The target was Group-specific protein, from Bacillaceae, possibly a single domain of it.

Target sequence: MINPFGDMPFPCPILPSKSKRCSPVSPNKIGCKCDFKKSKLFCTSENGTLNIDVLPNVDFWQNVATLKVCQEDCSEVLHTVSGIISSAATSFGIPTLTTILLNNTFRIIDEFGREVCQHTFSFSQDVTAPANTTVAVDFPFCFQCCDRPRQCESNTTYRLQVSGESENLSLIRDTSWEAIVWENC

Starting binder, 64 residues: SRKIYRLLVKRNGRLQRQRVSVDVDEDVSDEDAEREVERAGKRILTKIEGVTDVRVEDAEDDDN

Backbone model:
């Protein structure tokens, strides 16, 4: 049967399909005929932090994470990314009401530089920072995107990247990235 | 009057920005005010782990 967790070349074989084309009794033991695509799951998590940089010229992209996906011909890939942007408000002298403004764009690219997707997150929050201190505010983000690679290759390395200016000290932490792969003929 | 300063912050060898709003006495020159904001920025923001330098990039009047 095609749903053993150990069949994938990687440690995480999850089948998200909800198709009921197979018999529910015991498809592995009765020679059930199933007409559903195989799926594989690939995951990564980042425990560290990434400061969102400012560079002196032209738009550029910082690498946030890398995910290697093992796939056969003509796969479809669903990416799910979540994480936290933590941004700071600072006050000099007296407590001051400040507005944290974030406008950051995330993208996923393949190893050949082809853009799979972009998502822009705009967050705003008024914060009163105590005198002569810095306080942080956390902004969770989550997005999904689908990829249908035009070249049928056995392995694809994806990169998650972030861009955009920040007017406040900002970092990305607790990034979680999953890819679910469905193989097509 | 109230001014908004943008500070460039060097942290772990990389640059970031921090926006701050500051009340500035009207009899203080722009040059002196910038110098004092830079000193405050160096004093306060270098308490953050990895911050090694802080400089004023620019200033503008607060429209509010």
């Amino acid at each position: 049967m095609i749903n053993p967790f150990g069949d994938m070349p990687f440690p995480c074989p999850i089948l998200p399909s909800k198709s009921k084309r197979c018999s529910p009794v015991s498809p592995n033991k009765i020679g059930c005929k199933c007409d559903f695509k195989k799926s594989k799951l690939f995951c990564t998590s980042e425990n560290g932090t990434l400061n969102i940089d400012v560079l002196p010229n032209v738009d550029f992209w910082q690498n946030v994470a890398t995910l290697k996906v093992c796939q056969e011909d003509c796969s479809e890939v669903l990416h799910t990314v979540s994480g936290i942007i933590s941004s700071a408000a600072t006050s000099f002298g007296i407590p001051t009401l400040t507005t944290i403004l974030l406008n950051n764009t995330f993208r996923i690219i393949d190893e050949f530089g082809r853009e799979v997707c972009q998502h822009t997150f705009s967050f705003s929050q008024d914060v009163t920072a105590p005198a002569n201190t810095t306080v942080a505010v956390d902004f969770p983000f989550c997005f999904q995107c689908c990829d249908r690679p035009r070249q049928c290759e056995s392995n694809t390395t994806y990169r998650l990247q972030v861009s955009g200016e920040s007017e406040n000290l900002s970092l990305i932490r607790d990034t979680s990235w999953e890819a679910i792969v469905w193989e097509n003929c | 009057s109230r001014k908004i300063y943008r500070l460039l912050v060097k942290r772990n060898g990389r640059l970031q920005r921090q926006r701050v709003s500051v009340d500035v006495d009207e009899d203080v020159s722009d040059e002196d005010a910038e110098r004092e904001v830079e000193r405050a920025g160096k004093r306060i923001l270098t308490k953050i782990e990895g911050v090694t330098d802080v400089r004023v990039e620019d200033a503008e009047d607060d429209d509010n």

Both the structures and the effects reported here were computed from a structural model and never measured, so they are likely but unverified.

The first mutant carried R6Y+I48L, made on the starting design, which served as the first incumbent. R6, on the binder's first strand, formed a salt bridge with the target's E167. I48, in the loop after the helix, rested against the target's T134. Together the two changes were predicted to weaken binding. The model did not settle on a trustworthy placement for this mutant, so its new contacts cannot be read. One plausible reason is that tyrosine carries no positive charge to pair with E167. The two changes were not separated, and the starting design remained the incumbent.

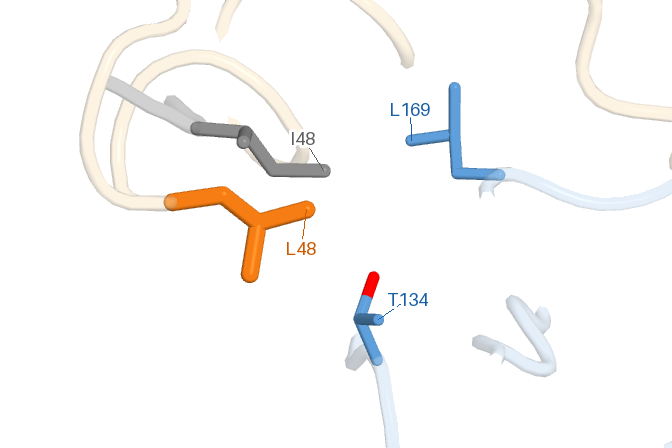
Close-up of I48L near the target's T134 and L169, with the old side chain in gray, the new one in orange and the target's residues in blue. Only one of the repeated predictions is pictured each time, with dashes for its possible hydrogen bonds; the discussion ignores those that don't recur across predictions.

The next mutant combined S21P+I48Q. S21, near the end of the binder's second strand, had only slight contact with the target's T96, while I48 sat against T134 as before. The pair was predicted to leave binding about the same. P21 now lay against the target's T96 and T98, and the side chain of the binder's R2 gained a hydrogen bond to the backbone of L97. Q48, however, kept only a marginal contact with T134. The gains on the strand and the loss in the loop may have cancelled out. With no clear advantage, neither change was carried forward.

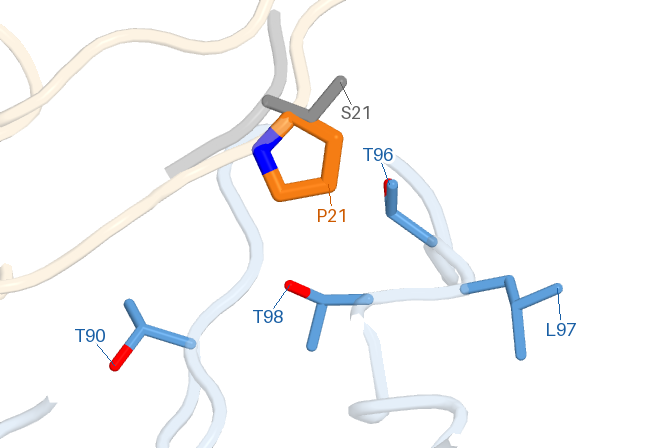
Close-up of S21P with the target's T90, T96, L97 and T98.

R17N+Q18A altered two neighbors in the middle of the second strand. R17 lay against the target's V54 and shared a backbone-to-backbone hydrogen bond with L169. Q18 used its side chain to hydrogen-bond the backbone of A88 and L169, and also touched T90, N168 and L169. This mutant was predicted to impair binding severely. No dependable arrangement of the mutant emerged from the model. Alanine has no amide group, so it could not replace the hydrogen bonds of the Q18 side chain, which probably accounts for part of the loss. The share due to R17N is unknown. The incumbent stayed in place.

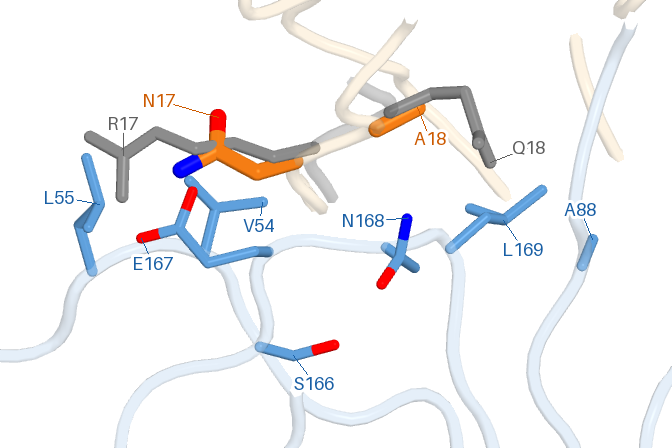
Close-up of R17N and Q18A with the target's V54, L55, A88, S166, E167, N168 and L169.

In the R11K+I44Y mutant, one change fell on the first strand and the other on the helix. R11 made only slight contact with the target's N51 and L171, and I44 sat against F92 and N132. Binding was predicted to be greatly strengthened. K11 now formed a salt bridge with the target's D53, and Y44 kept its contacts with F92 and N132. Nearby, the binder's N12 gained a hydrogen bond to D53, R2 reached T96, and R14 moved from D53 to L55. L15 lost its backbone hydrogen bond with V54. The likely reasons are the new charge pair at D53 and an aromatic ring facing F92, though the two were not tested apart. Both changes were carried forward in a new incumbent.

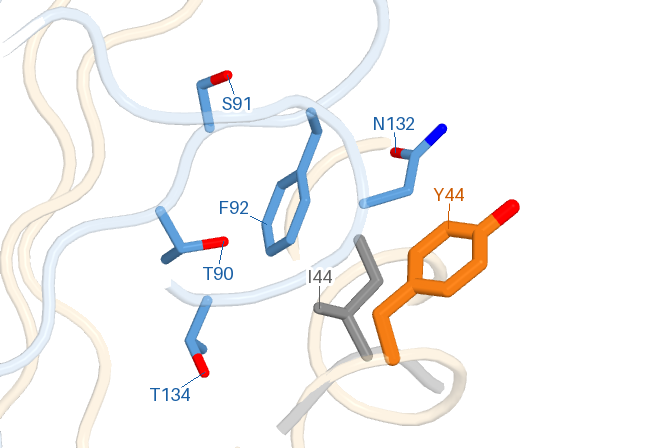
Close-up of I44Y with the target's T90, S91, F92, N132 and T134.

A40S+I48W was tried on that design. A40, on the face of the helix turned toward the target, lay against F92. I48 now had only slight contact with T134 and L169. The mutant was expected to reduce affinity by a large margin. S40 still touched F92, and W48 made fuller contact with both T134 and L169. At the other end of the interface, though, K11 lost its packing against D53, N12 its hydrogen bond to D53, and R14 its contact with L55. The larger tryptophan surface probably did not make up for those losses. Neither change was kept.

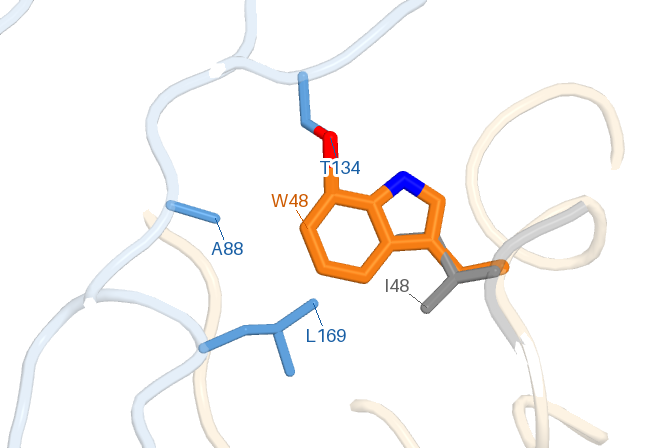
Close-up of I48W with the target's A88, T134 and L169.

Two arginines of the second strand were replaced in R14E+R17Q. In the incumbent, R14 packed against the target's L55, close to D53, and R17 held L169 through a backbone-to-backbone hydrogen bond. These changes were predicted to diminish binding strongly, and the model gave no reliable pose from which to read new contacts. Glutamate at position 14 would place a negative charge near the acidic D53, a likely source of repulsion. The effect of R17Q alone could not be judged, and the incumbent was retained.

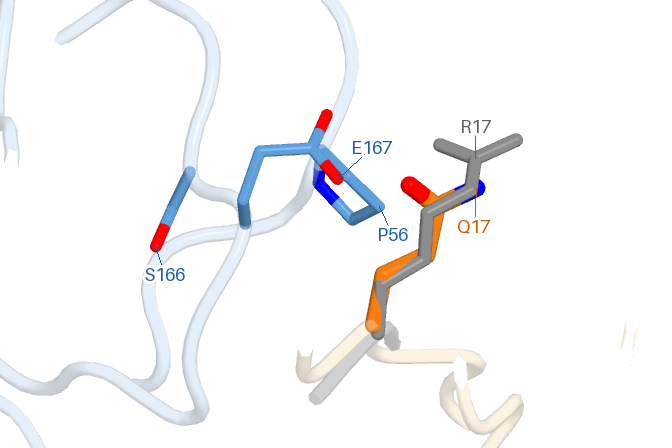
Close-up of R17Q, laid onto the incumbent's pose, with the target's P56, S166 and E167.

Q18S+V20Y again touched the second strand. Q18 still made its side-chain hydrogen bonds to the backbone of A88 and L169, and V20 nestled against the target's T90, S91 and F92. The mutant was predicted to weaken binding by a wide margin. Its placement was too uncertain to describe. Serine is much shorter than glutamine and probably could not span the same hydrogen bonds, while tyrosine is far bulkier than the valine it replaced. Which change cost more is unclear, and both were dropped.

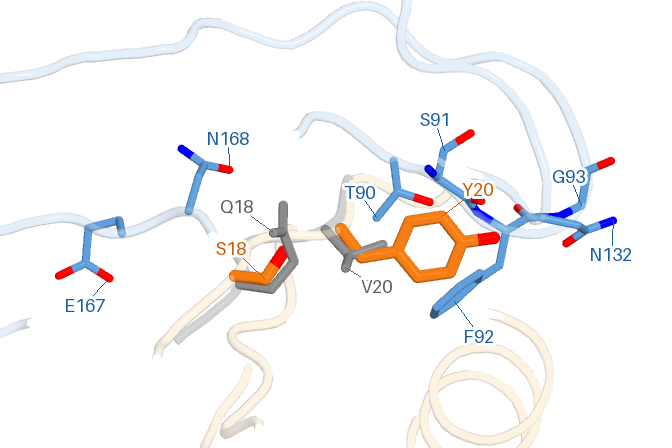
Close-up of Q18S and V20Y, laid onto the incumbent's pose, with the target's T90, S91, F92, G93, N132, E167 and N168.

With R17E+D23I, position 17 was changed once more, alongside D23 at the far end of the same strand. R17 had its backbone hydrogen bond with L169, and D23 lay against the target's I94. A large loss of affinity was expected, and again no firm pose was obtained. The contacts do not explain this result: R17's listed bond ran through the backbone, and isoleucine might have been thought to suit I94. The incumbent was unchanged.

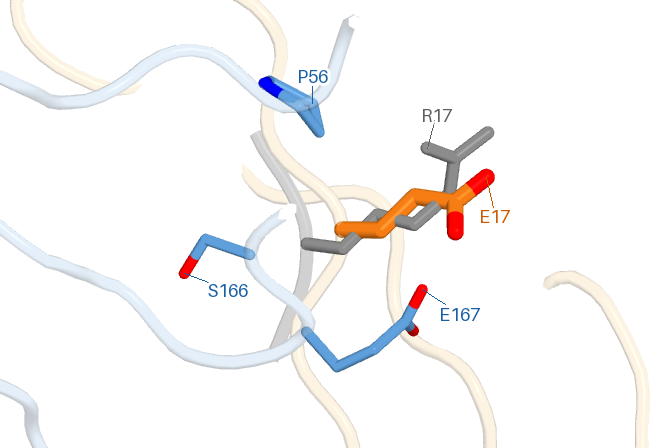
Close-up of R17E, laid onto the incumbent's pose, with the target's P56, S166 and E167.

The R19Y+G41F mutant paired a strand change with a helix change. R19 packed against the target's E167 and shared a backbone-to-backbone hydrogen bond with it, while G41 came only marginally close to F92. Binding was predicted to be much impaired, with no pose that could be relied on. Tyrosine lacks the positive charge that suits an acidic neighbor such as E167, which may explain part of the drop. The contribution of G41F was not isolated. The incumbent stood.

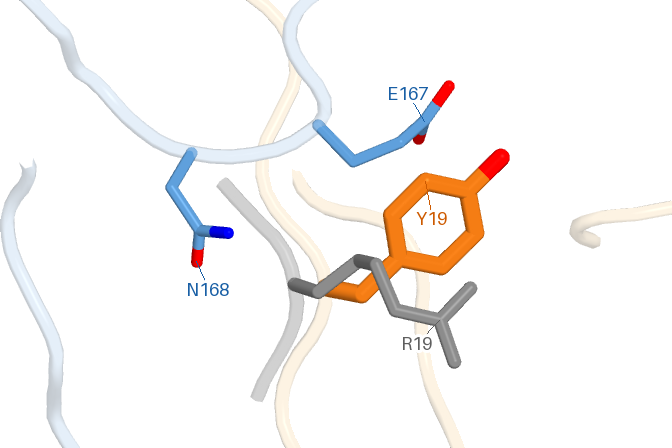
Close-up of R19Y with the target's E167 and N168, laid onto the incumbent's pose.

Q16M+S21P brought back the proline at position 21, this time beside a change at Q16. Q16, on the second strand, hydrogen-bonded to D53 and packed against D53, L55 and L169. S21 touched T96 and hydrogen-bonded to T98. The mutant was predicted to improve binding. M16 kept its packing against D53 and L169 but gave up the hydrogen bond and the contact with L55. P21 lay against T96 and T98, and its backbone formed a hydrogen bond to S91. Less polar side chains beside L169 and the threonine methyl groups are a reasonable explanation, although the pair was not split. Both changes joined K11 and Y44 in the new incumbent.

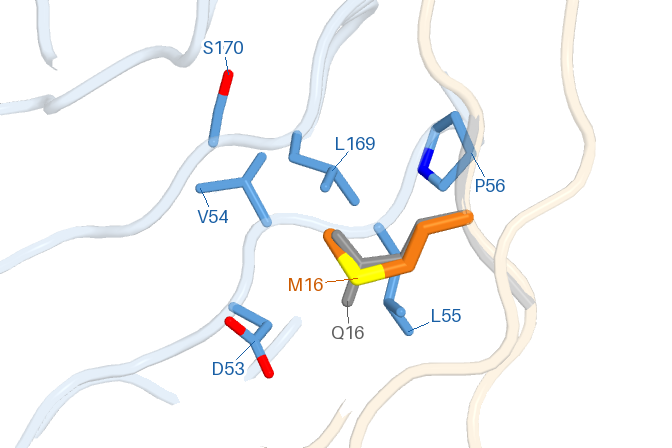
Close-up of Q16M with the target's D53, V54, L55, P56, L169 and S170.

L15G+R19F was built on this four-change design. L15 had only slight contact with the target's P56, whereas R19 now formed a salt bridge with E167 in addition to its packing and backbone hydrogen bond. The mutant was expected to reduce affinity greatly, and the model reached no convincing pose. Phenylalanine cannot form a salt bridge, so the loss of R19's charge is a likely contributor. L15G may also have mattered, and neither change was adopted.

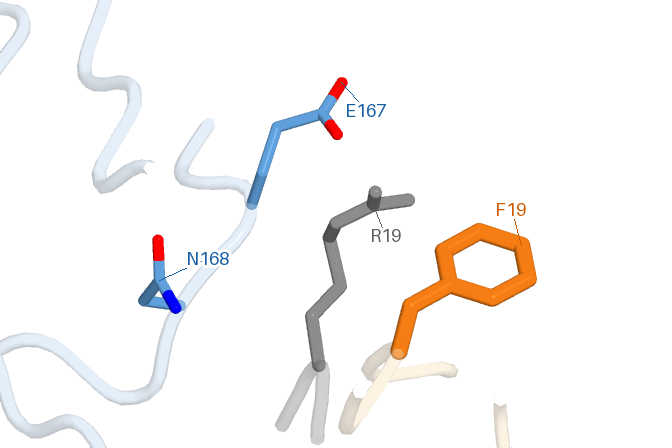
Close-up of R19F with the target's E167 and N168.

In L7N+P21L, the first change removed a leucine on the first strand that packed against the target's F92. The second replaced P21, which touched T96 and T98 and hydrogen-bonded to S91 through its backbone. Binding was predicted to be weakened heavily, without a pose clear enough to show new contacts. Polar asparagine is probably a poor partner for the ring of F92. How much P21L added is not known, and the incumbent was kept.

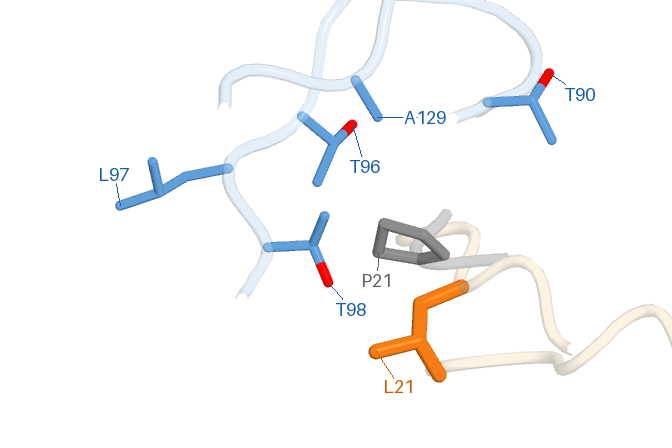
Close-up of P21L, laid onto the incumbent's pose, with the target's T90, T96, L97, T98 and A129.

L15K+L45I changed two leucines with little direct contact. L15 was only near P56, and L45, on the helix, made slight contacts with T90, F92 and T134. Even so, the mutant was predicted to diminish binding sharply, and its pose was not trustworthy. Contacts this slight do not account for so large a drop, and the reason remains open. Both leucines stayed.

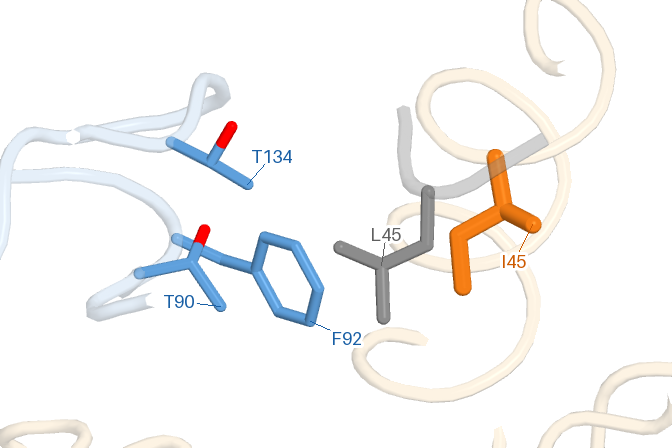
Close-up of L45I, laid onto the incumbent's pose, with the target's T90, F92 and T134.

R14H+Y44L altered one of the arginines near D53 and the tyrosine gained earlier. R14 formed a salt bridge with D53 and packed against L55, and Y44 sat against F92 and N132. This pair was predicted to impair binding severely. H14 still packed against D53 and hydrogen-bonded to it, and also touched N51, but the salt bridge was gone. L44 kept F92 and N132 and added T133. Elsewhere, R2 lost T96, V20 lost S91, and P21 lost its hydrogen bond to S91. Weaker charge pairing at D53 and the missing aromatic ring beside F92 probably both counted. The changes were not carried forward.

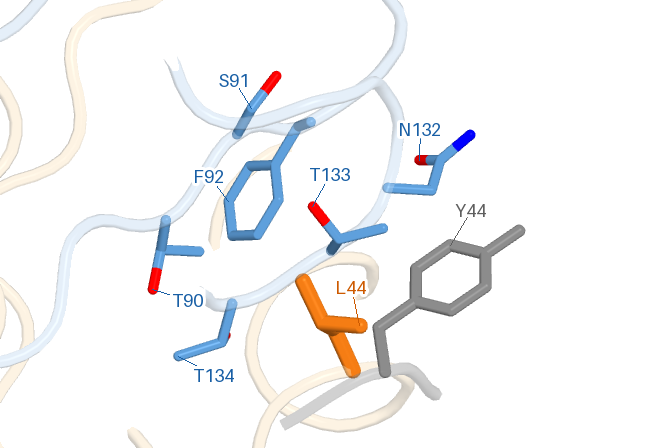
Close-up of Y44L with the target's T90, S91, F92, N132, T133 and T134.

V20I+P21E changed two adjacent residues of the second strand. V20 packed against T90, S91 and F92, and P21 against T96 and T98, with its backbone hydrogen bond to S91. The mutant was predicted to weaken binding by a large margin. I20 held on to T90 and F92 but lost S91. E21 was left with only faint contacts to T96, L97 and T99, and R2 again lost T96, while R17 gained P56. A charged glutamate probably suits this threonine-rich strand less well than proline, though V20I may share the blame. The incumbent was unchanged.

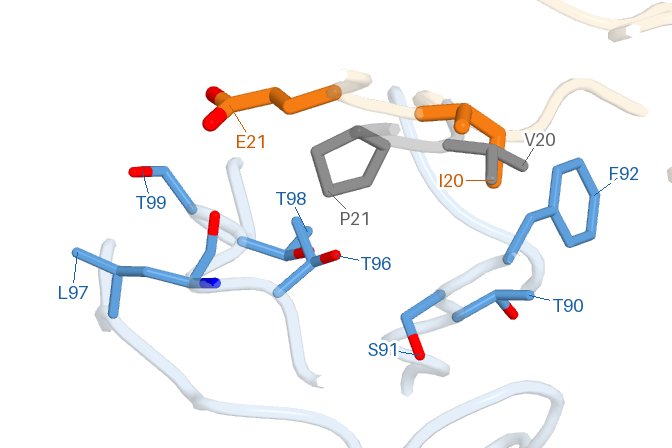
Close-up of V20I and P21E with the target's T90, S91, F92, T96, L97, T98 and T99.

The best design overall was therefore the starting binder with R11K+I44Y+Q16M+S21P, predicted to bind far more strongly than the start.

Final sequence: SRKIYRLLVKKNGRLMRQRVPVDVDEDVSDEDAEREVERAGKRYLTKIEGVTDVRVEDAEDDDN

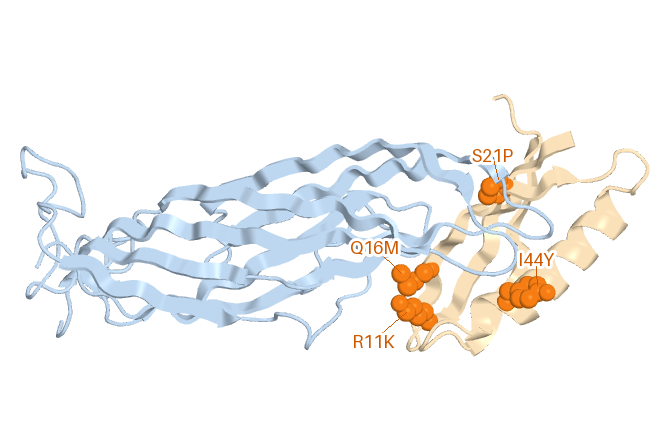
The whole final complex, with the target in pale blue, the binder in pale orange and the side chains that differ from the start shown as orange spheres.

Taken together, the predictions favor a binder that meets this target with its second strand and covers F92 with its helix. Around F92, they favor nonpolar side chains at L7, V20, V37 and A40 and an aromatic one at position 44, where tyrosine was part of a large gain and leucine part of a large loss. At D53, they favor positive charge from K11 and R14; a glutamate at 14 is best avoided. At E167, R19 appears worth keeping, since both aromatic replacements accompanied large losses. Q18 seems to need its long amide side chain to reach the backbone of A88 and L169. Methionine at 16 and proline at 21 look favorable together, but proline with I48Q brought no net gain, and leucine or glutamate at 21 coincided with large losses. R17 and L15 are best left alone, although their contacts do not say why. At position 48, no replacement for isoleucine helped. Because every mutant carried two changes, these position-by-position lessons remain tentative.